The target was a DUF424 domain-containing protein from unclassified Candidatus Micrarchaeota.

Target sequence: MRLPCFKYPLFLLLVVFAKVHERPRPDGSVARVVAICDAGLLGRVLREGDVVVDLSAYRSFYEGERVTAAEVKALLDEESNVNAVGEKAVAALGKFADASCVRRVQGVPMVQVYRV

Starting antibody Fv: VH: QVQLVQSGAEVKKPGASVKVSCKASGYTFTNFGISWVRQAPGQGIEWMGWIDPSSGKTNYAQKVQGRVTMTTDRSTSTAYMDLRSLRSDDTAVYYCARDIGLFVYGGPPGPGMDVWGQGTTVTVSS VL: DVVMTQSPLSLPVTLGQPASISCRSSQSLLFADIFNNLNWFQQRPGQSPRRLIYKASNRSSGVPDRFSGSGSGTDFTLKISRVEAEDVGFYYCMQDDFRPLTFGGGTKVEIK

The two are predicted to dock like this:
């Protein structure tokens, strides 16, 4: 017996938190970090070896606006630094994530991209 | 055990180059950046630059910009710092250190320059 | 560049007594209203630097609880509640909020 097909657009299921952090540099330019996290990961602490990702202590770094993947892409530019944690957060990066830069802690993918 | 092991001491003449290696072990090399700093005899600590092994991106201190190249070899988990056109005031102990890479502008508490190499003495004299 | 100013430059202390080192930055190190990107390092004679404190107040693994860090924004303090002989050496603050990373000038702690 087949279950009925789900009719809702899949992009409505990709829900993450995103928060933009901006800070003037000493040279007058602006450092910009886009922090992105799957909503379901907030409050967790992920550990593997000497790597600790404490999403409880650092909830406020990630917990900004609830956004779609399209909205994440609208937040990014070529000069943005990115800190993304979770399957949905990493997927939302699209072309801004190099597959070789994806790493996993307790099976959770994460990406950190820094522009010089 | 997390460890950074640097290449041995170097004696150079002005105008030469030096390449210091820093072999990492005990952790996933591409998960952290590597910073290079130096300490002249009897002086404080000066940051020279940083490299992200996962992307190859670098950021150099202005004082050494144009004379320094930082690279990594992911297959050997080794970072390199190549300093060219050496001057007598480049005489120092050079250190590599594992840097916080992941959370440079905030985020969870974690390692940032938490593990240092043993140092490489570079002496530049005529 | 962010200028880091330490005081005192030399700190003679009696064994078993407290010690306090001050560090001031030319620019606030408070990021995202939560994180003070200020670190403290110890360099014992003849050794590599060792991180004591990160994010202003968090002790690194294996650092004795006699070491504590405090402060926010531009003013930071490292305290040693009871100085031991092994605490002799140089202490440096360092900011990692902005590139280039910058260190304070150092404080020499010695037993008088």
């Amino acid at each position: 017996m087949r279950l009925p097909c789900f009719k809702y657009p899949l992009f409505l299921l990709l829900v993450v938190f995103a928060k933009v952090h901006e800070r003037p540099r000493p040279d007058g330019s602006v450092a910009r970090v886009v922090a992105i996290c799957d909503a379901g990961l907030l409050g967790r602490v992920l550990r593997e070896g000497d790597v600790v990702v404490d999403l409880s202590a650092y909830r406020s770094f990630y917990e900004g606006e609830r956004v779609t993947a399209a909205e994440v892409k609208a937040l990014l530019d070529e000069e943005s630094n990115v800190n993304a944690v979770g399957e949905k957060a990493v997927a939302a990066l699209g072309k801004f994530a190099d597959a070789s830069c994806v790493r996993r802690v307790q099976g959770v993918p994460m990406v950190q991209v820094y522009r010089v | 055990q997390v460890q950074l092991v640097q290449s041995g001491a170097e004696v150079k003449k002005p105008g030469a180059s030096v390449k210091v290696s820093c072999k990492a072990s005990g952790y996933t090399f591409t998960n952290f950046g590597i910073s290079w700093v130096r300490q002249a005899p009897g002086q404080g600590i000066e940051w020279m630059g940083w490299i992200d092994p996962s992307s190859g991106k670098t950021n150099y201190a202005q004082k050494v910009q144009g004379r320094v190249t930082m690279t990594t070899d992911r297959s050997t988990s080794t970072a390199y710092m190549d300093l060219r056109s050496l001057r007598s005031d480049d005489t120092a102990v050079y250190y590599c250190a594992r840097d916080i890479g992941l959370f440079v502008y905030g985020g969870p508490p974690g390692p940032g320059m938490d593990v240092w190499g043993q140092g490489t003495t570079v002496t530049v004299s005529s | 560049d962010v200028v880091m100013t330490q005081s005192p430059l030399s700190l003679p202390v009696t064994l078993g007594q407290p010690a306090s080192i001050s560090c001031r930055s030319s620019q606030s190190l408070l990021f995202a209203d939560i994180f003070n990107n200020l670190n403290w390092f110890q360099q014992r004679p003849g050794q590599s630097p060792r991180r004591l404190i990160y994010k202003a107040s968090n002790r690194s693994s294996g650092v004795p609880d006699r070491f504590s860090g405090s402060g926010s924004g531009t003013d930071f303090t490292l305290k040693i509640s009871r100085v031991e002989a092994e605490d002799v050496g140089f202490y440096y603050c360092m900011q990692d909020d902005f590139r280039p990373l910058t260190f304070g000038g150092g404080t020499k702690v010695e037993i008088k």

Nothing was measured at the bench: every structure was predicted, and every effect was judged by how the model scored the interface.

The first mutant was H:Y27W + H:G107T (H: and L: mark the sequentially numbered heavy and light chains; target residues have no prefix). H:Y27 had grazed D50, and H:G107 had grazed Y58 and F61. The mutant scored about level with the starting design, which remained the incumbent. Neither new residue kept a steady contact, so the added bulk apparently found nothing to hold.

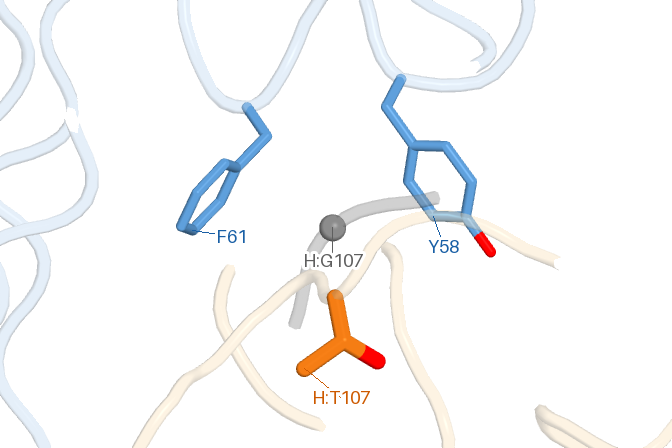
H:G107T is shown near Y58 and F61, with the old residue gray, the new one orange and target residues blue. These views use one predicted model apiece and draw its polar contacts as dashes; the text follows the consensus of the predictions, so the two can differ.

Next came H:S54Y + H:Y105F. H:S54, in CDR-H2, had only brushed S100 and C101, while H:Y105, in CDR-H3, had rested against A31 and V33. By the model, this mutant was more likely to bind, and it became the incumbent. H:Y54 lay against C101, V102 and R103 and hydrogen-bonded to the V102 backbone, whereas H:F105 merely skimmed Q112. The tyrosine's broad ring and hydroxyl offered a plausible explanation, though neither swap was tested alone.

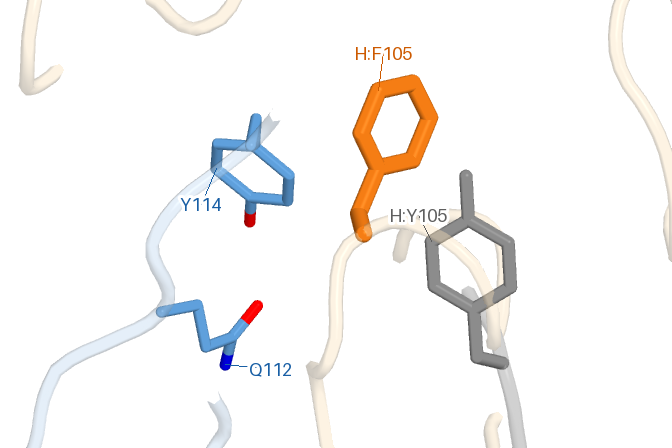
H:Y105F is shown with target Q112 and Y114, the old binder overlaid on the new pose.

H:G106W + H:P108N changed CDR-H3, where the glycine had just reached N83 and the proline had no lasting partner. This mutant scored far above the incumbent and replaced it. H:W106 nestled against V53, M110 and Q112, and H:N108 met D50, hydrogen-bonding to its backbone. Elsewhere, the H:F103 backbone bonded to N83, H:V104 touched Q112, and L:F98 reached A31. Probably a large indole suited this mostly hydrophobic patch while removing proline freed the backbone for hydrogen bonding, so the credit went to the pair.

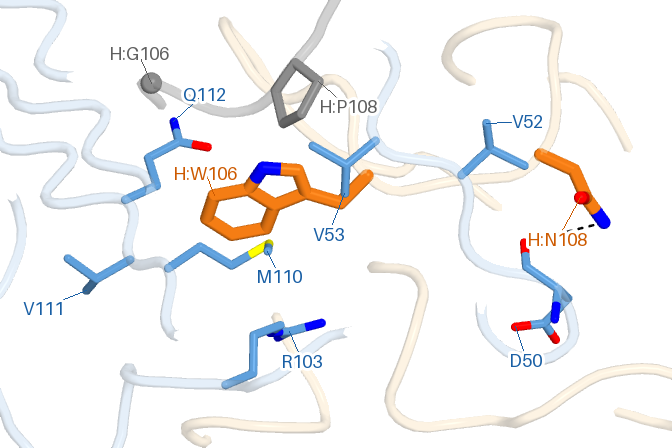
H:G106W + H:P108N is shown with target D50, V53, M110 and Q112, the old binder overlaid on the new pose.

In H:L102K + L:D97G, the leucine had leaned on Y114, and the CDR-L3 aspartate had held R23 through a salt bridge and a backbone hydrogen bond. The model found this mutant much less likely to bind. It could not place the antibody with confidence, leaving no new contacts to read. Putting a charge at a hydrophobic contact, removing the partner of R23, or both could have been responsible.

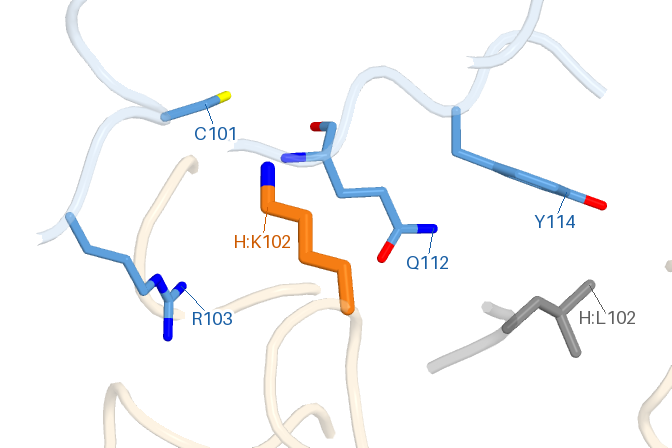
H:L102K is laid onto the earlier pose, beside target C101, R103, Q112 and Y114.

H:T28R + H:F103Y followed. H:T28 had made a backbone hydrogen bond to D50, and H:F103 had sat against V33 and Y114, its backbone bonded to N83. The result fell far below the incumbent. H:R28 formed a salt bridge with E48 in place of the D50 bond, and H:Y103 kept V33 and N83 but lost Y114. Backbone bonds to R23 shifted from L:D97 to L:S28 and L:L30, and H:T30 let go of R103. The new salt bridge or the extra hydroxyl may have pulled the interface out of register.

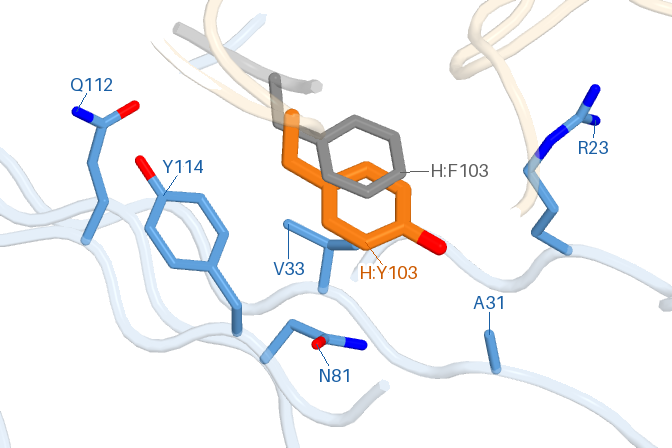
H:F103Y is shown among target R23, A31, V33, Q112 and Y114.

H:F32I + H:F105L traded aromatic rings for aliphatic side chains. H:F32 had lain against D50, and H:F105 had by now settled on Y58 and F61. Predicted binding became far less likely. H:I32 had no stable contact, and H:L105 only skimmed Y58, F61 and nearby residues. The bonds from H:T28 and H:N31 to D50 vanished, as did the salt bridge from H:D52 to R103. One or both flat rings probably braced the loops in a way that branched side chains could not.

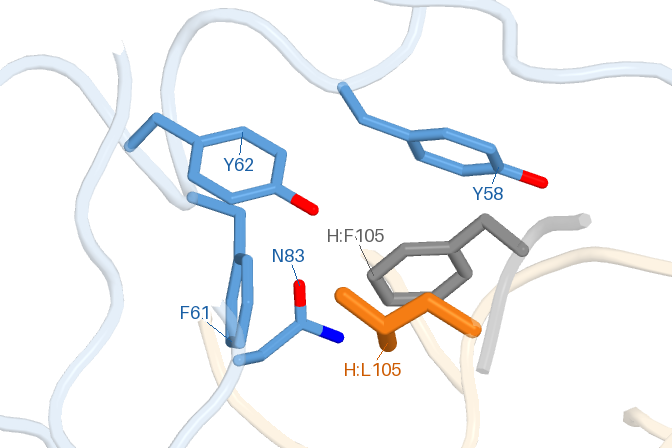
H:F105L is shown with target Y58, F61, Y62 and N83.

With H:N59S + L:D97M, the swaps fell on an asparagine that had brushed Y114 and V116 and on the aspartate paired with R23. This mutant scored far below the incumbent. H:S59 made no steady contact. L:M97 lay along R23 and kept the backbone bond, but the salt bridge was gone, and L:Q27 lost its hydrogen bond to P24. Together with the earlier glycine, this suggested that R23 preferred a negative partner, although both swaps had company.

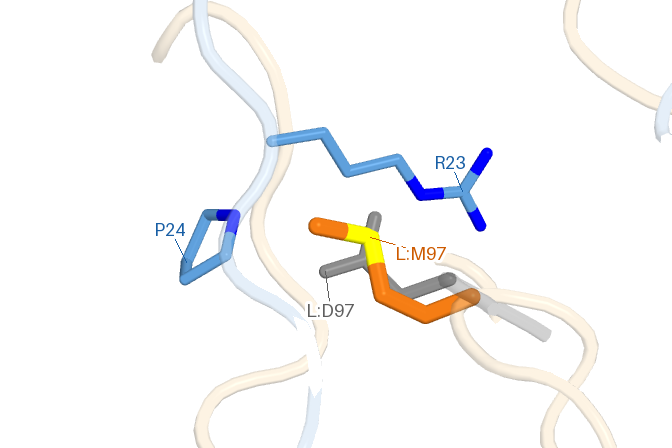
L:D97M is shown beside target R23 and P24.

Then came H:N31K + H:G107Y. H:N31, in CDR-H1, had hydrogen-bonded to D50 and touched V51, while H:G107 had paired backbone to backbone with V52. By the model, the mutant was much less likely to bind. Neither replacement held on to the target, and the backbone bonds from H:T28 to D50 and H:T30 to R103 also disappeared. Close backbone pairing may have left no room for tyrosine, and lysine did not engage D50 despite its opposite charge.

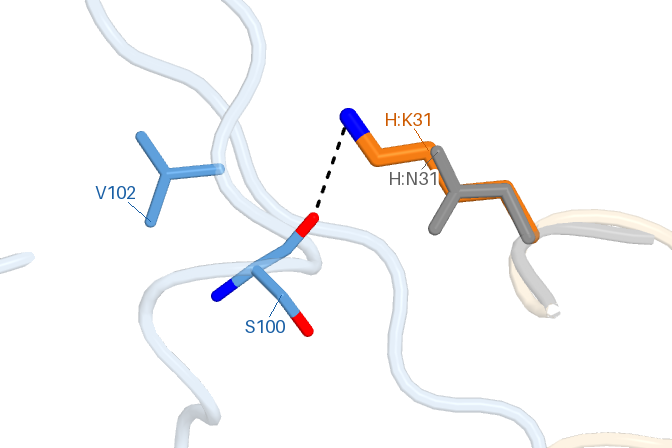
H:N31K is shown with target S100 and V102, the old binder overlaid on the new pose.

H:Y54D + H:W106I replaced the tyrosine lying along S100 to R103 and the tryptophan covering V53, M110 and Q112. The score dropped far below the incumbent's. No reliable binding arrangement emerged, so contacts could not explain the result. Plausibly, a short acid and a smaller aliphatic residue could not cover the surfaces that the rings had.

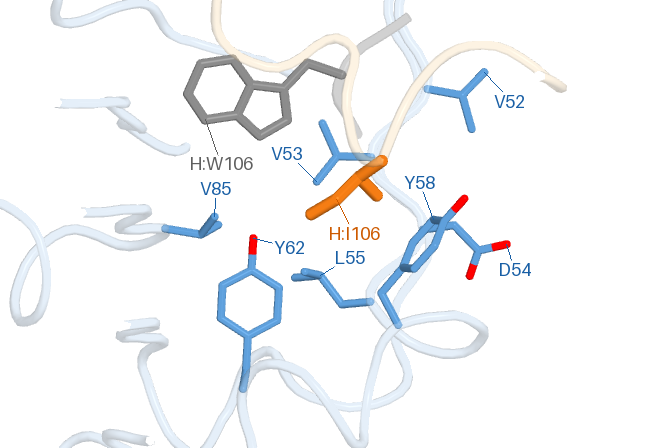
H:W106I is laid onto the earlier pose, near target V52, V53, Y58 and V85.

In H:L102S + L:A32H, the leucine had contacted Y114 and the CDR-L1 alanine had contacted H21. The model rated binding far less likely. Yet L:H32 hydrogen-bonded to H21 and pressed against H21 and F61, and H:S102 made a backbone bond to Q112. Meanwhile H:F103 left N83 and Y114 for R103 and M110, and H:D52 lost its salt bridge. The new bonds apparently did not repay that rearrangement. As with lysine, a polar residue may have been a poor substitute for H:L102.

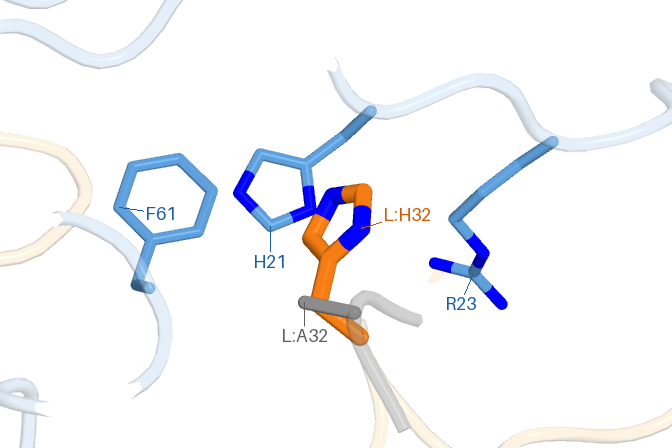
L:A32H is shown with target H21, R23 and F61.

H:V104F + L:I34L altered a valine that had rested on Q112 and an isoleucine that had touched S60 and F61. This mutant scored above the incumbent and took its place. H:F104 had no persistent target contact, and L:L34 kept only F61. Those contacts did not explain the gain, and an effect on loop shape was only a possibility.

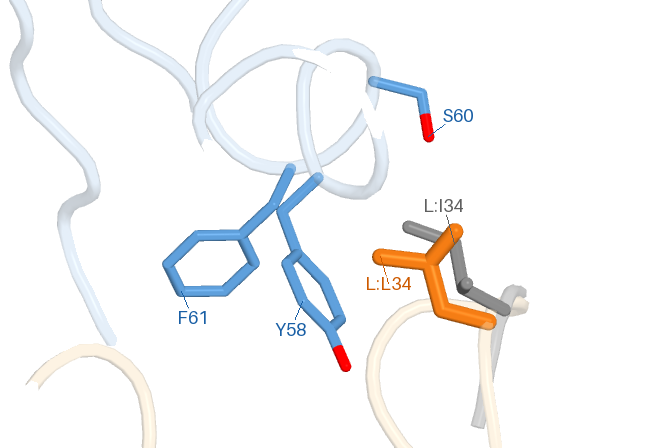
L:I34L is shown near target Y58, S60 and F61.

H:N31S + H:W106G was built on that design, in which the asparagine met D50 and V51 and the tryptophan spanned V53, V85, M110 and Q112. It landed far below the incumbent. H:S31 only grazed V51 and R103, H:G106 made glancing contacts around V53, and L:D97 lost its backbone bond to R23. Serine was probably too short to reach D50, and glycine had no side chain to cover the hydrophobic patch.

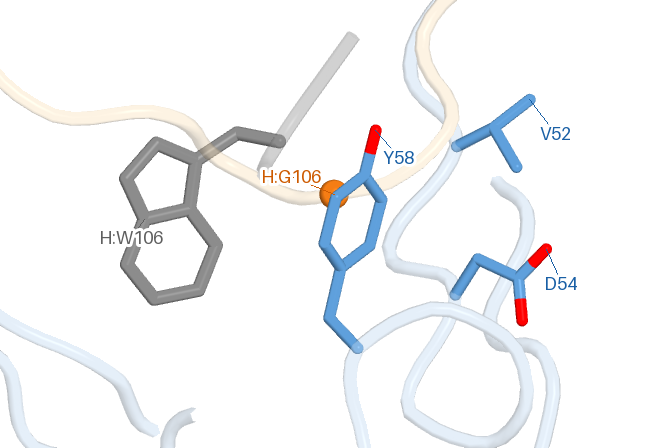
H:W106G is shown with target V52, D54 and Y58, the old binder overlaid on the new pose.

H:N31L + H:S55T changed the same partner of D50 and V51, along with a CDR-H2 serine that had brushed S100 and C101. Binding was much less likely, according to the model. H:L31 kept V51, and H:T55 settled against S100 and C101, but the hydrogen bonds from H:N31 and H:T28 to D50 were lost, and H:Y54 slipped off C101. Leucine resembles asparagine in size, so the missing amide was a likely cause, though threonine may also have crowded the tyrosine.

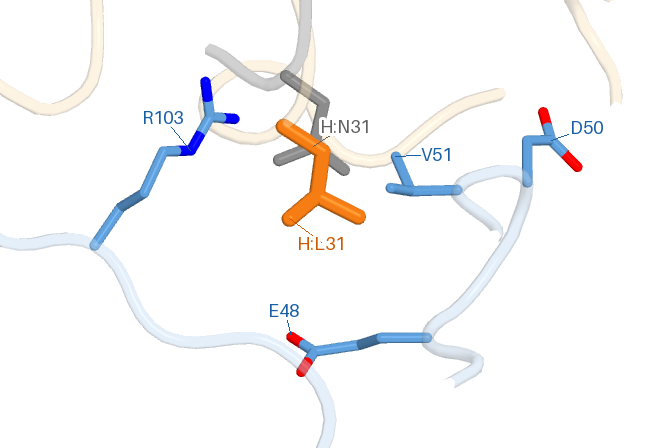
H:N31L is shown among target E48, D50, V51 and R103.

In H:W106V + L:Q27K, the tryptophan had covered V53, V85, M110 and Q112, and the glutamine had touched P26 and hydrogen-bonded to the P24 backbone. The mutant scored far below the incumbent. The model gave no trustworthy placement to inspect. Valine, like isoleucine and glycine, was probably too small for the patch, although the lysine could have contributed.

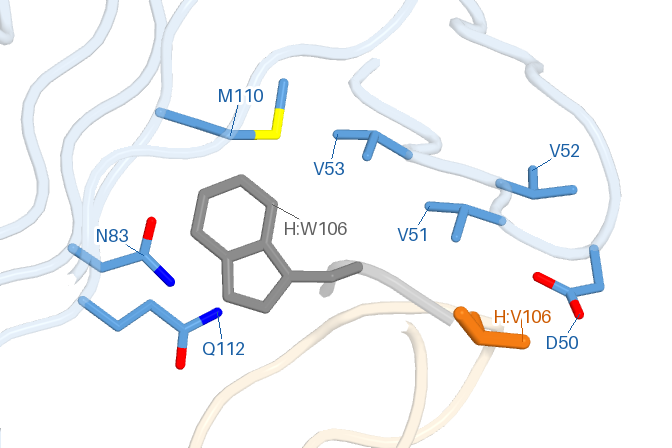
H:W106V is laid onto the earlier pose, beside target V53, N83, M110 and Q112.

The best design overall therefore carried H:S54Y + H:V104F + H:Y105F + H:G106W + H:P108N + L:I34L. It scored far above the start, with a confidently predicted interface.

Final sequence: VH: QVQLVQSGAEVKKPGASVKVSCKASGYTFTNFGISWVRQAPGQGIEWMGWIDPYSGKTNYAQKVQGRVTMTTDRSTSTAYMDLRSLRSDDTAVYYCARDIGLFFFWGNPGPGMDVWGQGTTVTVSS VL: DVVMTQSPLSLPVTLGQPASISCRSSQSLLFADLFNNLNWFQQRPGQSPRRLIYKASNRSSGVPDRFSGSGSGTDFTLKISRVEAEDVGFYYCMQDDFRPLTFGGGTKVEIK

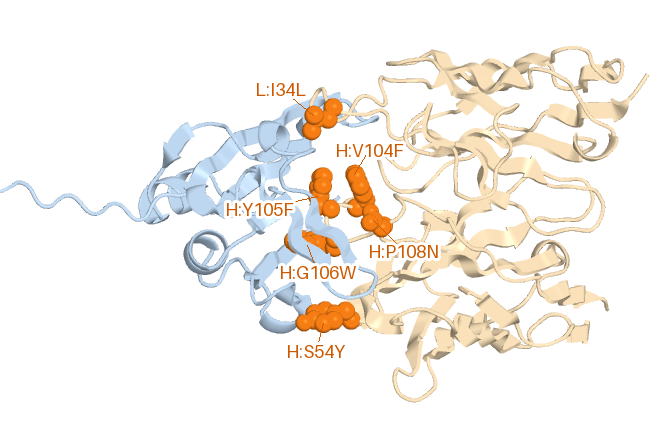
The whole final complex is shown with the target pale blue, the binder pale orange and the side chains that differ from the start as orange spheres.

Because swaps always came in pairs, the lessons for single positions remained inferences. The predictions favored aromatic side chains on the target's nonpolar surfaces: H:W106 on V53, V85 and M110, H:Y54 along C101 to R103, H:F103 on V33 and Y114, and H:F105 on Y58 and F61. The light chain added L:F31, L:F35 and L:F98 around R23, Y58 and F61.

They also favored precisely placed polar groups: the H:N31 amide and H:T28 backbone at D50, a small H:G107 pairing with the V52 backbone beside H:N108, and the acids L:D97 and H:D52 opposite R23 and R103. They argued against shrinking H:W106, trading contact rings for smaller side chains, replacing H:N31, neutralizing L:D97 or making H:L102 polar. Even mutants that gained a salt bridge or hydrogen bond scored far lower when they disturbed this network.